Target, a DUF771 domain-containing protein from Lactobacillaceae: MSVLLEILKSATPAERQEAAKMLKPYLTVEEKPQKPLRFLSTKEFKARLPRQKNEAWIRDVLLEREPILKQWVYGLHGGKGVKVRFDPAAVDWVLEHRHEIDWRG

Starting antibody Fv: VH: QVQLQQPGAELVKPGASVKLSCKASGYTFDNQKMNWVKQRPGQGLEWIGNIPPQIDMYHYNEKFKNKATLTVDTSSSTAYMQLSSLTSDDSAVYYCANSGGGLRYWGQGTLVTVSA VL: DIVMTQAAPSVPVTPGESVSISCRSSKSLQLSRNNHLLYWFLQRPGQSPQLLIYRASNRFSGVPDRFSGSGSGTAFTLRISRVEAEDVGVYYCLQNLEVPRTFGAGTKLELK

This is the structural model for those sequences.
Amino acid sequence: MSVLLEILKSATPAERQEAAKMLKPYLTVEEKPQKPLRFLSTKEFKARLPRQKNEAWIRDVLLEREPILKQWVYGLHGGKGVKVRFDPAAVDWVLEHRHEIDWRG
Amino acid sequence: QVQLQQPGAELVKPGASVKLSCKASGYTFDNQKMNWVKQRPGQGLEWIGNIPPQIDMYHYNEKFKNKATLTVDTSSSTAYMQLSSLTSDDSAVYYCANSGGGLRYWGQGTLVTVSA
Amino acid sequence: DIVMTQAAPSVPVTPGESVSISCRSSKSLQLSRNNHLLYWFLQRPGQSPQLLIYRASNRFSGVPDRFSGSGSGTAFTLRISRVEAEDVGVYYCLQNLEVPRTFGAGTKLELK
């Protein structure tokens, strides 16, 4: 470890940048990988909730009480035949904040 | 290595449309949303919208309703943005950028010049 | 829409000085405990923006440790210690909590 550090200390800025490029695949300094983007139907989203709620409640009540979720919901107002799709990140948020959500109704 | 390739420039006439491309490589295209950002000369950054590749829907900044249309071609790992009814206000650099939350990788931008 | 405010349009600096750039949001950017959806970018003249800081305080890969991010809720700071000539450019903050994603107007770091 200290030998590697001494080499990097003496390197030019260009050499350090090139070394960083070579090391990048082996380092954990970048943002955590996102989960694979596999969108959920409303039925699939419902199945992942910590409370038993029907699909209409999810679309008409939950998303209005917690509008932050709408950033992960596509097709919400798309009309007939448009399927609503949920980014799995919406599930993660609901599970993390489940004690702060008003589940009444 | 993640790369987002954009054409360097487009010269277009007022009232026309242009379709800008962003070809992605170095990652699984279907796993990440593509974002588009506008920058007028000498001005700041403005988010246009994002599109997930697995569905035929996108989110957009309401300011660009009826101006920008986002699509993808998953077979070629290419995202597109069509700008319609061009005016001089649309003259800008348009970037594509990806990663879930961070916009980690950016294209070089396409300079769109709307000139009579 | 969440309004992002960078109050200083420019900050003059002498190389070797430390500076701070402020960004405020019109609503809390806290997604979860210790997770704020605030991002910092540098755009050098003639270049694309590059990510510096993600989720308020995390340096992106390859960003020198003289850059650090802090803040929570609605108030965020980018600190640049020992400014170098290559740090010249425009710094933008971005929120990714709500659609539309919104940038601050930018703060230009200029050499005196």
């Amino acid at each position: 470890m200290s030998v590697l550090l001494e080499i990097l200390k003496s390197a030019t800025p260009a050499e350090r940048q090139e070394a960083a490029k070579m090391l990048k695949p082996y380092l954990t300094v970048e943002e955590k990988p996102q989960k694979p983007l596999r969108f959920l139907s409303t039925k699939e989203f419902k199945a992942r909730l910590p409370r038993q709620k029907n699909e209409a409640w999810i679309r008409d009540v939950l998303l209005e009480r917690e509008p932050i979720l709408k950033q992960w919901v596509y097709g919400l107002h798309g009309g007939k035949g448009v399927k609503v799709r949920f980014d799995p990140a919406a599930v993660d948020w609901v599970l993390e904040h489940r004690h702060e959500i008003d589940w009444r109704g | 290595q993640v790369q987002l390739q954009q054409p360097g420039a487009e010269l277009v006439k007022p009232g026309a449309s242009v379709k800008l491309s962003c070809k992605a490589s170095g990652y699984t295209f279907d796993n990440q949303k593509m974002n588009w950002v506008k920058q007028r000369p000498g001005q700041g950054l403005e988010w246009i919208g994002n599109i997930p590749p697995q569905i035929d829907m996108y989110h957009y900044n309401e300011k660009f309703k009826n101006k920008a249309t986002l699509t993808v071609d998953t077979s070629s790992s290419t995202a597109y943005m069509q700008l319609s009814s061009l005016t001089s206000d649309d003259s800008a650099v348009y970037y594509c950028a990806n990663s879930g939350g961070g916009l980690r990788y950016w294209g070089q931008g396409t300079l769109v010049t709307v000139s009579a | 829409d969440i309004v992002m405010t960078q109050a200083a349009p420019s900050v003059p600096v002498t190389p070797g000085e430390s500076v701070s750039i402020s960004c405020r949001s019109s609503k809390s950017l806290q997604l979860s405990r210790n997770n704020h959806l605030l991002y910092w970018f540098l755009q050098r003249p003639g270049q694309s923006p590059q990510l510096l800081i993600y989720r308020a305080s995390n340096r992106f890969s390859g960003v020198p440790d003289r850059f650090s991010g802090s803040g929570s809720g609605t108030a965020f700071t980018l600190r640049i210690s020992r400014v170098e000539a290559e740090d010249v450019g425009v710094y933008y903050c971005l929120q990714n909590l709500e659609v539309p994603r919104t940038f601050g107007a930018g703060t230009k770091l200029e050499l005196k």

The site combines loop residues (Q34 to F39, V73 to G75, V82, K83, R85, D87) with helical ones (I68, K70 to W72, W93, E96, H97), mixing aromatic, aliphatic and charged side chains. Antibody residues carry H: or L: for the heavy or light chain and are numbered sequentially along each; target residues have no prefix. Every structure and outcome here is computed, and none is measured. Each candidate is compared with the reference, the best design up to that point. This is initially the starting Fv, which the model cannot place reliably on the target.

The first candidate changes N to D at position H:31 in CDR-H1, where no contacts can yet be assigned. It underperforms in silico. The Fv remains unplaced, so there is no interface to explain the cost of the added charge.

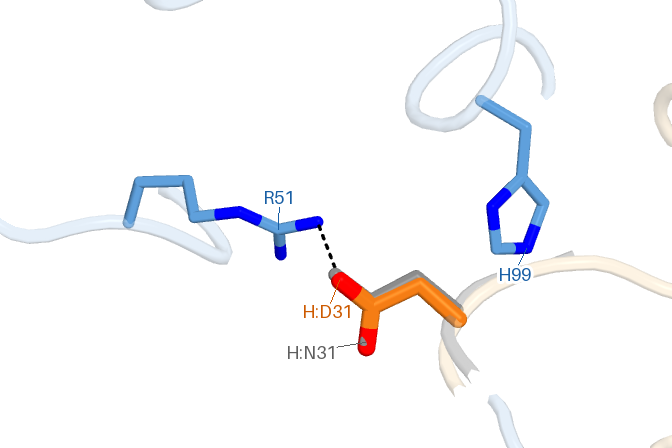
N to D at H:31 near target R51 and H99, with the old side chain in gray, the new in orange and target residues in blue. Here and below, any dashes link polar atoms that lie close in one sampled model; the text counts only contacts that most of the models share.

Next comes Y to L at position H:58, a CDR-H2 residue with no known partner. The substitution is predicted to impair binding. Trading the ring for a branched aliphatic group leaves the pose unresolved.

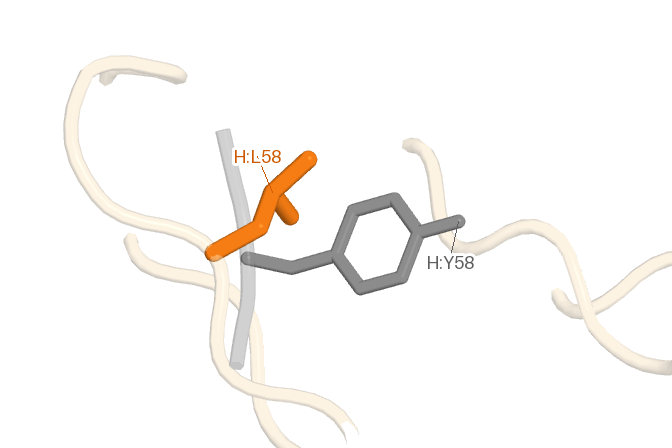
Y to L at H:58, with no target residue close enough to draw.

K to L at position H:33 removes a CDR-H1 charge whose contacts are likewise undefined. By the model, this candidate is less likely to bind. It too lacks a reliable pose, and the cause is unclear.

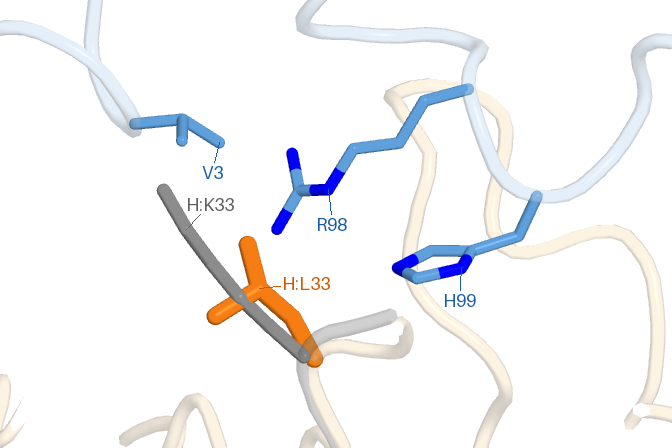
K to L at H:33, with target V3, R98 and H99.

In CDR-L3, L to N at position L:97 puts an amide in place of a leucine with no assignable contacts. Predicted binding is about unchanged, and the reference stays. The asparagine does hydrogen-bond to Q71, but through its backbone, which says little about side-chain preference.

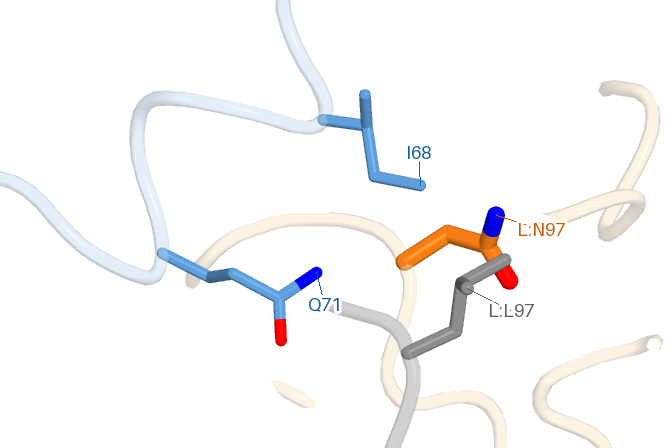
L to N at L:97, with target I68 and Q71.

G to V at position H:100 adds a branched side chain to CDR-H3, where the glycine has no established contacts. The candidate underperforms in silico. With no dependable pose, nothing shows why.

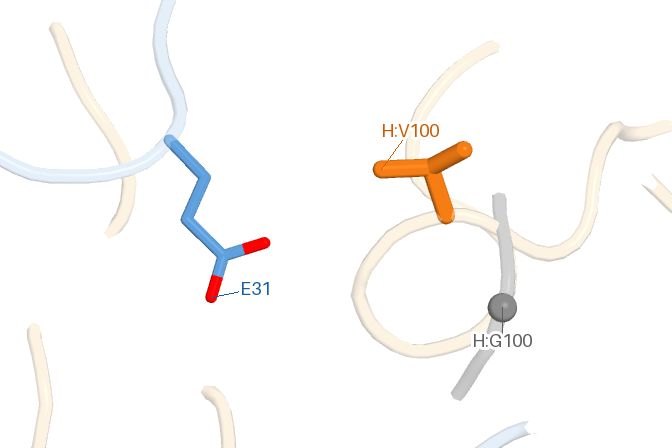
G to V at H:100, with target E31.

At the same glycine, G to D at position H:100 introduces a short acid. Binding is again predicted to suffer. The placement stays uncertain, and neither short side chain appears to offer the target anything useful.

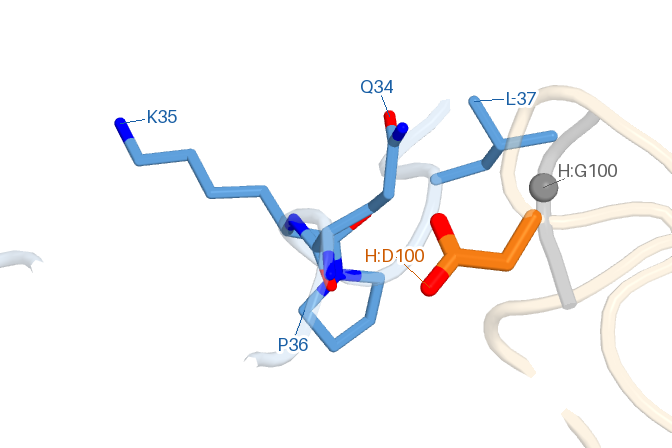
G to D at H:100, with target Q34 to L37.

Y to A at position H:58 cuts the unplaced tyrosine back to a methyl group. This candidate outperforms the start in silico and becomes the reference. The Fv now has a defined pose, in which the alanine only grazes Y74. Since leucine did not help, the gain may come from removing bulk that hinders the approach of CDR-H2.

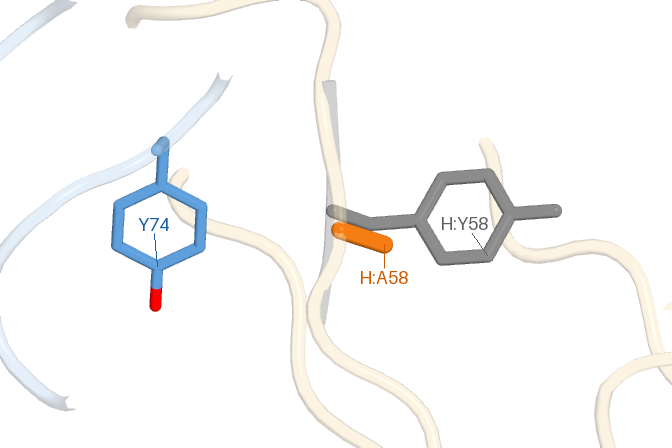
Y to A at H:58, with target Y74.

In this pose H:I55 lies against F39, Y74 and R85, and the next candidate changes I to M at position H:55. It is far less likely to bind, by the model. The defined pose is lost. Both residues are hydrophobic, so shape probably matters: compact, branched isoleucine may fit where a longer, flexible chain does not.

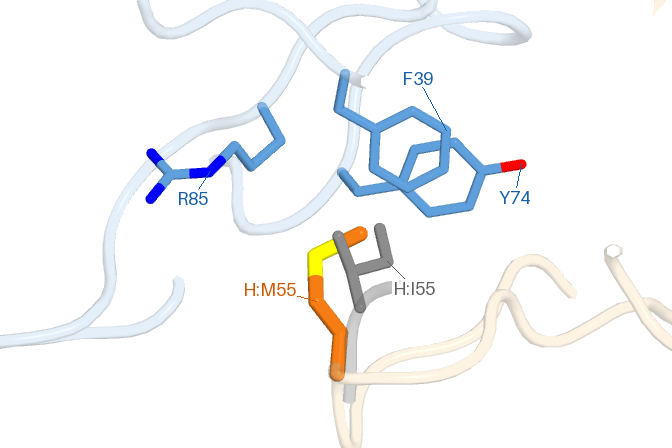
I to M at H:55, with target F39, Y74 and R85.

P to R at position H:52 replaces a CDR-H2 proline resting on F39 and Y74. The substitution is predicted to impair binding severely. The model can no longer place the Fv, plausibly because a long, charged side chain has no room against those two rings.

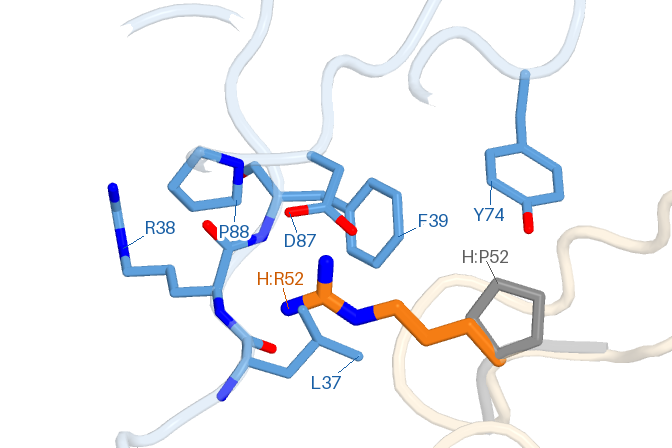
P to R at H:52, with target L37 to F39, Y74 and D87.

Even in the placed Fv, H:G100 makes no consistent contact. G to R at position H:100 is predicted to improve binding and is carried forward. The arginine lies along L37 and hydrogen-bonds to the backbone of K35. Length and a hydrogen-bond donor, which valine and aspartate lack, probably let it reach this loop, though those two were tried before H:A58 was present.

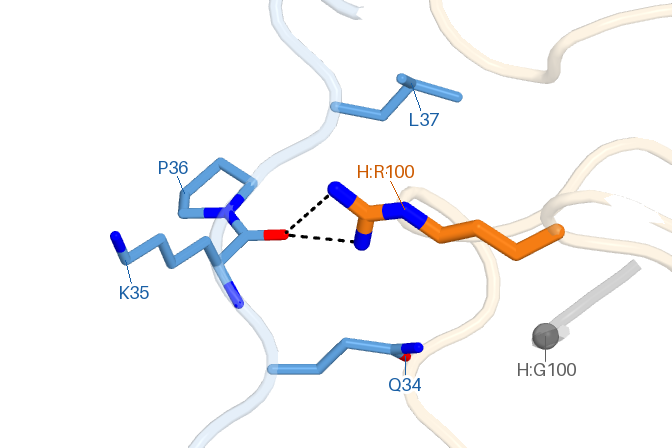
G to R at H:100, with target Q34 to L37.

H to V at position H:59 removes a CDR-H2 imidazole that contacts Q71 and Y74 and hydrogen-bonds to the backbone of V73. The candidate underperforms badly in silico. No reliable pose survives. Valine can supply neither the flat ring nor the side-chain hydrogen bond, and either loss could be responsible.

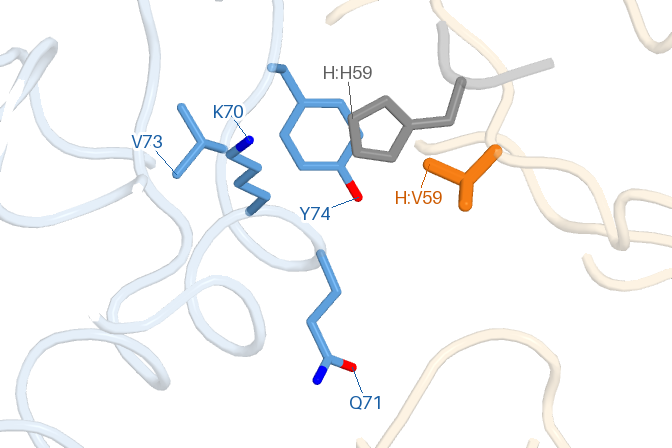
H to V at H:59, with target K70, Q71, V73 and Y74.

H:K33 now touches Y74 and forms a salt bridge with D87. With K to Y at position H:33, the Fv is more likely to bind, by the model, and this becomes the reference. The tyrosine contacts L37, F39 and Y74 and hydrogen-bonds to D87, while H:H59 gains a hydrogen bond to Y74. The ring seems to cover more hydrophobic surface while the hydroxyl still satisfies the acid. Leucine, tried on the starting Fv, offered no such polar tip.

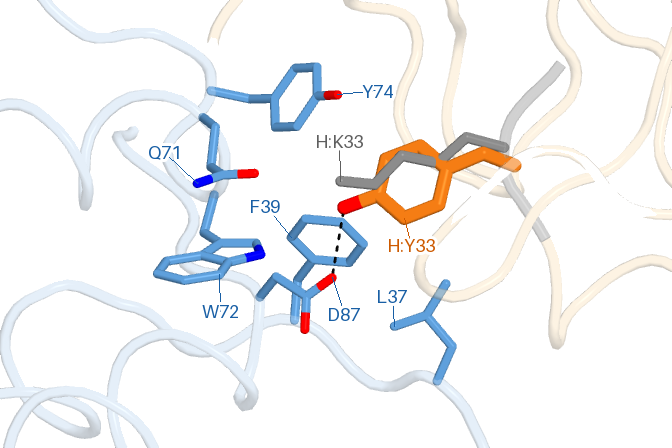
K to Y at H:33, with target L37, F39, Y74 and D87.

Q to E at position H:54 charges a CDR-H2 residue that has no persistent partner. It outperforms the reference in silico and is kept. The glutamate lies against R38 and hydrogen-bonds to the backbone of F39. Meanwhile H:M57 loses contact with G75, and H:R104 its salt bridge with target E31. The new hold on the loop apparently outweighs these losses, perhaps helped by the positive charge of R38, although no salt bridge to it is seen.

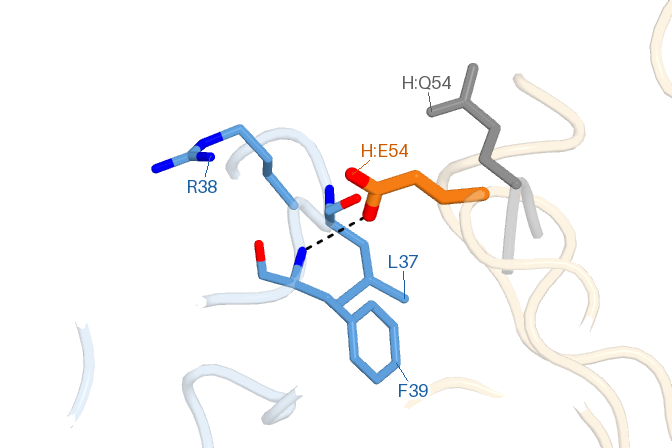
Q to E at H:54, with target L37, R38 and F39.

L:L97 now contacts I68 and bonds to Q71 through its backbone. L to F at position L:97 makes little predicted difference and is not adopted. Phenylalanine keeps both interactions. Together with the earlier asparagine, this suggests that the main chain matters more here than the side chain.

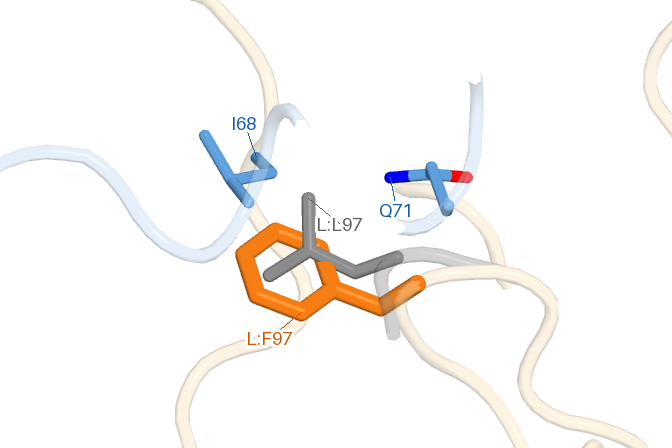
L to F at L:97, with target I68 and Q71.

N to D at position H:31 returns, now that the asparagine sits against P36 and hydrogen-bonds to the backbone of L37. This time the candidate is about as likely to bind as the reference, by the model, and the asparagine stays. Aspartate preserves both contacts and adds a salt bridge with R38. An exposed ion pair may barely repay the cost of shedding water; in neither background does the acid help.

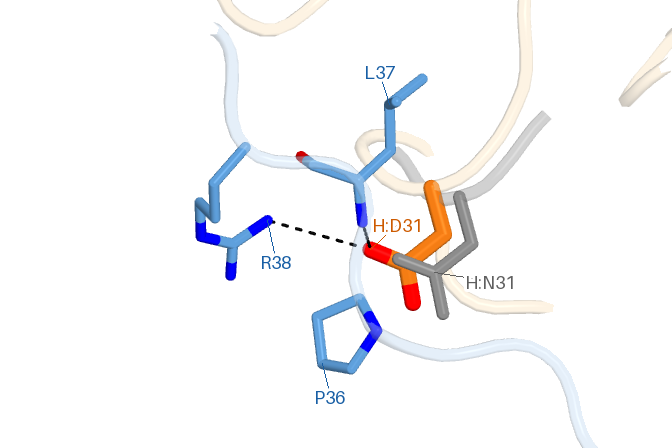
N to D at H:31, with target P36, L37 and R38.

N to L at position H:31 puts a nonpolar group of similar size at the same contact with P36 and L37. Predicted binding is much impaired. Leucine touches Q34, K35 and P36, but the bond to the L37 backbone disappears, as does that between H:Q32 and Q34. Hydrophobic contact is apparently a poor replacement for these bonds.

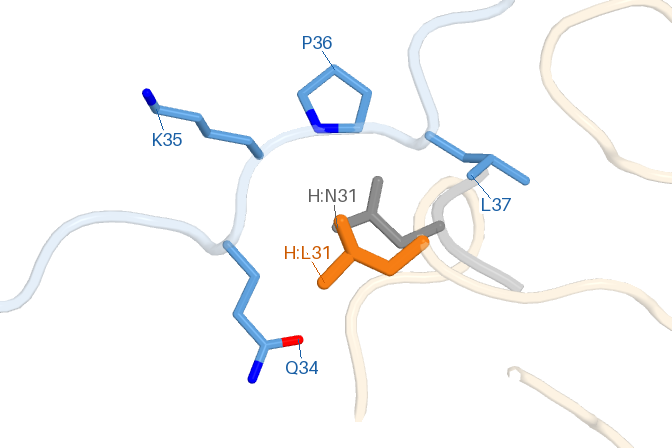
N to L at H:31, with target Q34 to L37.

P to A at position H:52 trims the proline that meets F39 and Y74. The candidate performs about level with the reference in silico, so proline is retained. Alanine touches only F39, and L:S32 loses its hydrogen bond to E96. Set beside arginine, this suggests that the position needs a small residue more than it needs the proline ring.

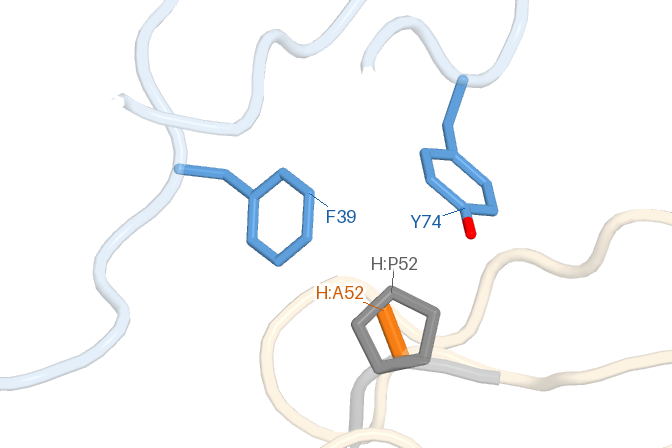
P to A at H:52, with target F39 and Y74.

M to F at position H:57 replaces a CDR-H2 methionine lying against Y74 and R85. The model makes this candidate far less likely to bind. Phenylalanine contacts G75 and G78 instead, and although H:P53 gains a contact with L37, H:E54 loses both R38 and its bond to F39. The rigid ring probably cannot occupy the methionine's place and shifts the loop.

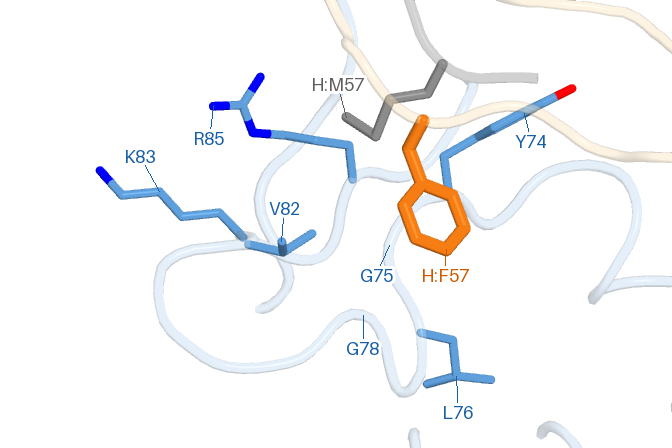
M to F at H:57, with target Y74, G75, G78 and R85.

The best design carries four heavy-chain substitutions: Y to A at H:58, G to R at H:100, K to Y at H:33 and Q to E at H:54. It far outperforms the start in silico, and its interface is modelled with confidence.

Its sequence: VH: QVQLQQPGAELVKPGASVKLSCKASGYTFDNQYMNWVKQRPGQGLEWIGNIPPEIDMAHYNEKFKNKATLTVDTSSSTAYMQLSSLTSDDSAVYYCANSRGGLRYWGQGTLVTVSA VL: DIVMTQAAPSVPVTPGESVSISCRSSKSLQLSRNNHLLYWFLQRPGQSPQLLIYRASNRFSGVPDRFSGSGSGTAFTLRISRVEAEDVGVYYCLQNLEVPRTFGAGTKLELK

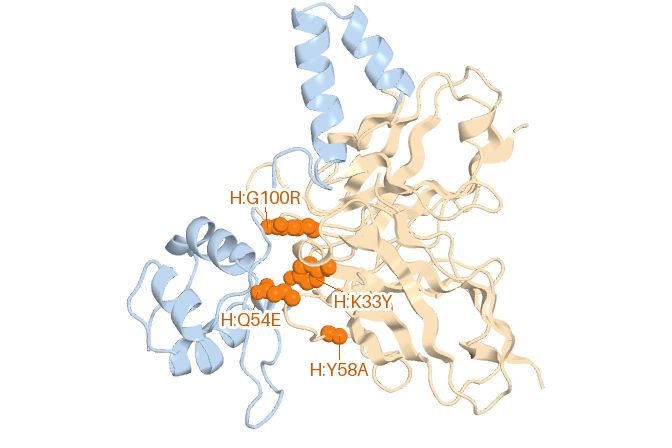
The final complex, with the target in pale blue, the binder in pale orange and the side chains that differ from the start as orange spheres.

The predictions favor a close fit around target F39 and Y74. That means a tyrosine at H:33 that also bonds to D87, a small residue at H:52, isoleucine at H:55, flexible methionine at H:57, and histidine at H:59 bonding to Y74 and the V73 backbone, with little bulk at H:58. Along the Q34 to F39 loop they favor hydrogen-bonding side chains: asparagine or aspartate at H:31, glutamate at H:54 and arginine at H:100 for the target's backbone, with H:Q32 meeting Q34.

The light chain covers the helices. L:L31 contacts I68, W93 and H97, L:S32 bonds to E96, and L:L97, L:V99 and L:R101 gather around Q71. Of these only L:97 was varied, and it appears tolerant.

The model disfavors crowding or reshaping the CDR-H2 contact with F39 and Y74, and trading a hydrogen-bonding side chain for a purely aliphatic one. An extra salt bridge at H:31 brings no predicted gain.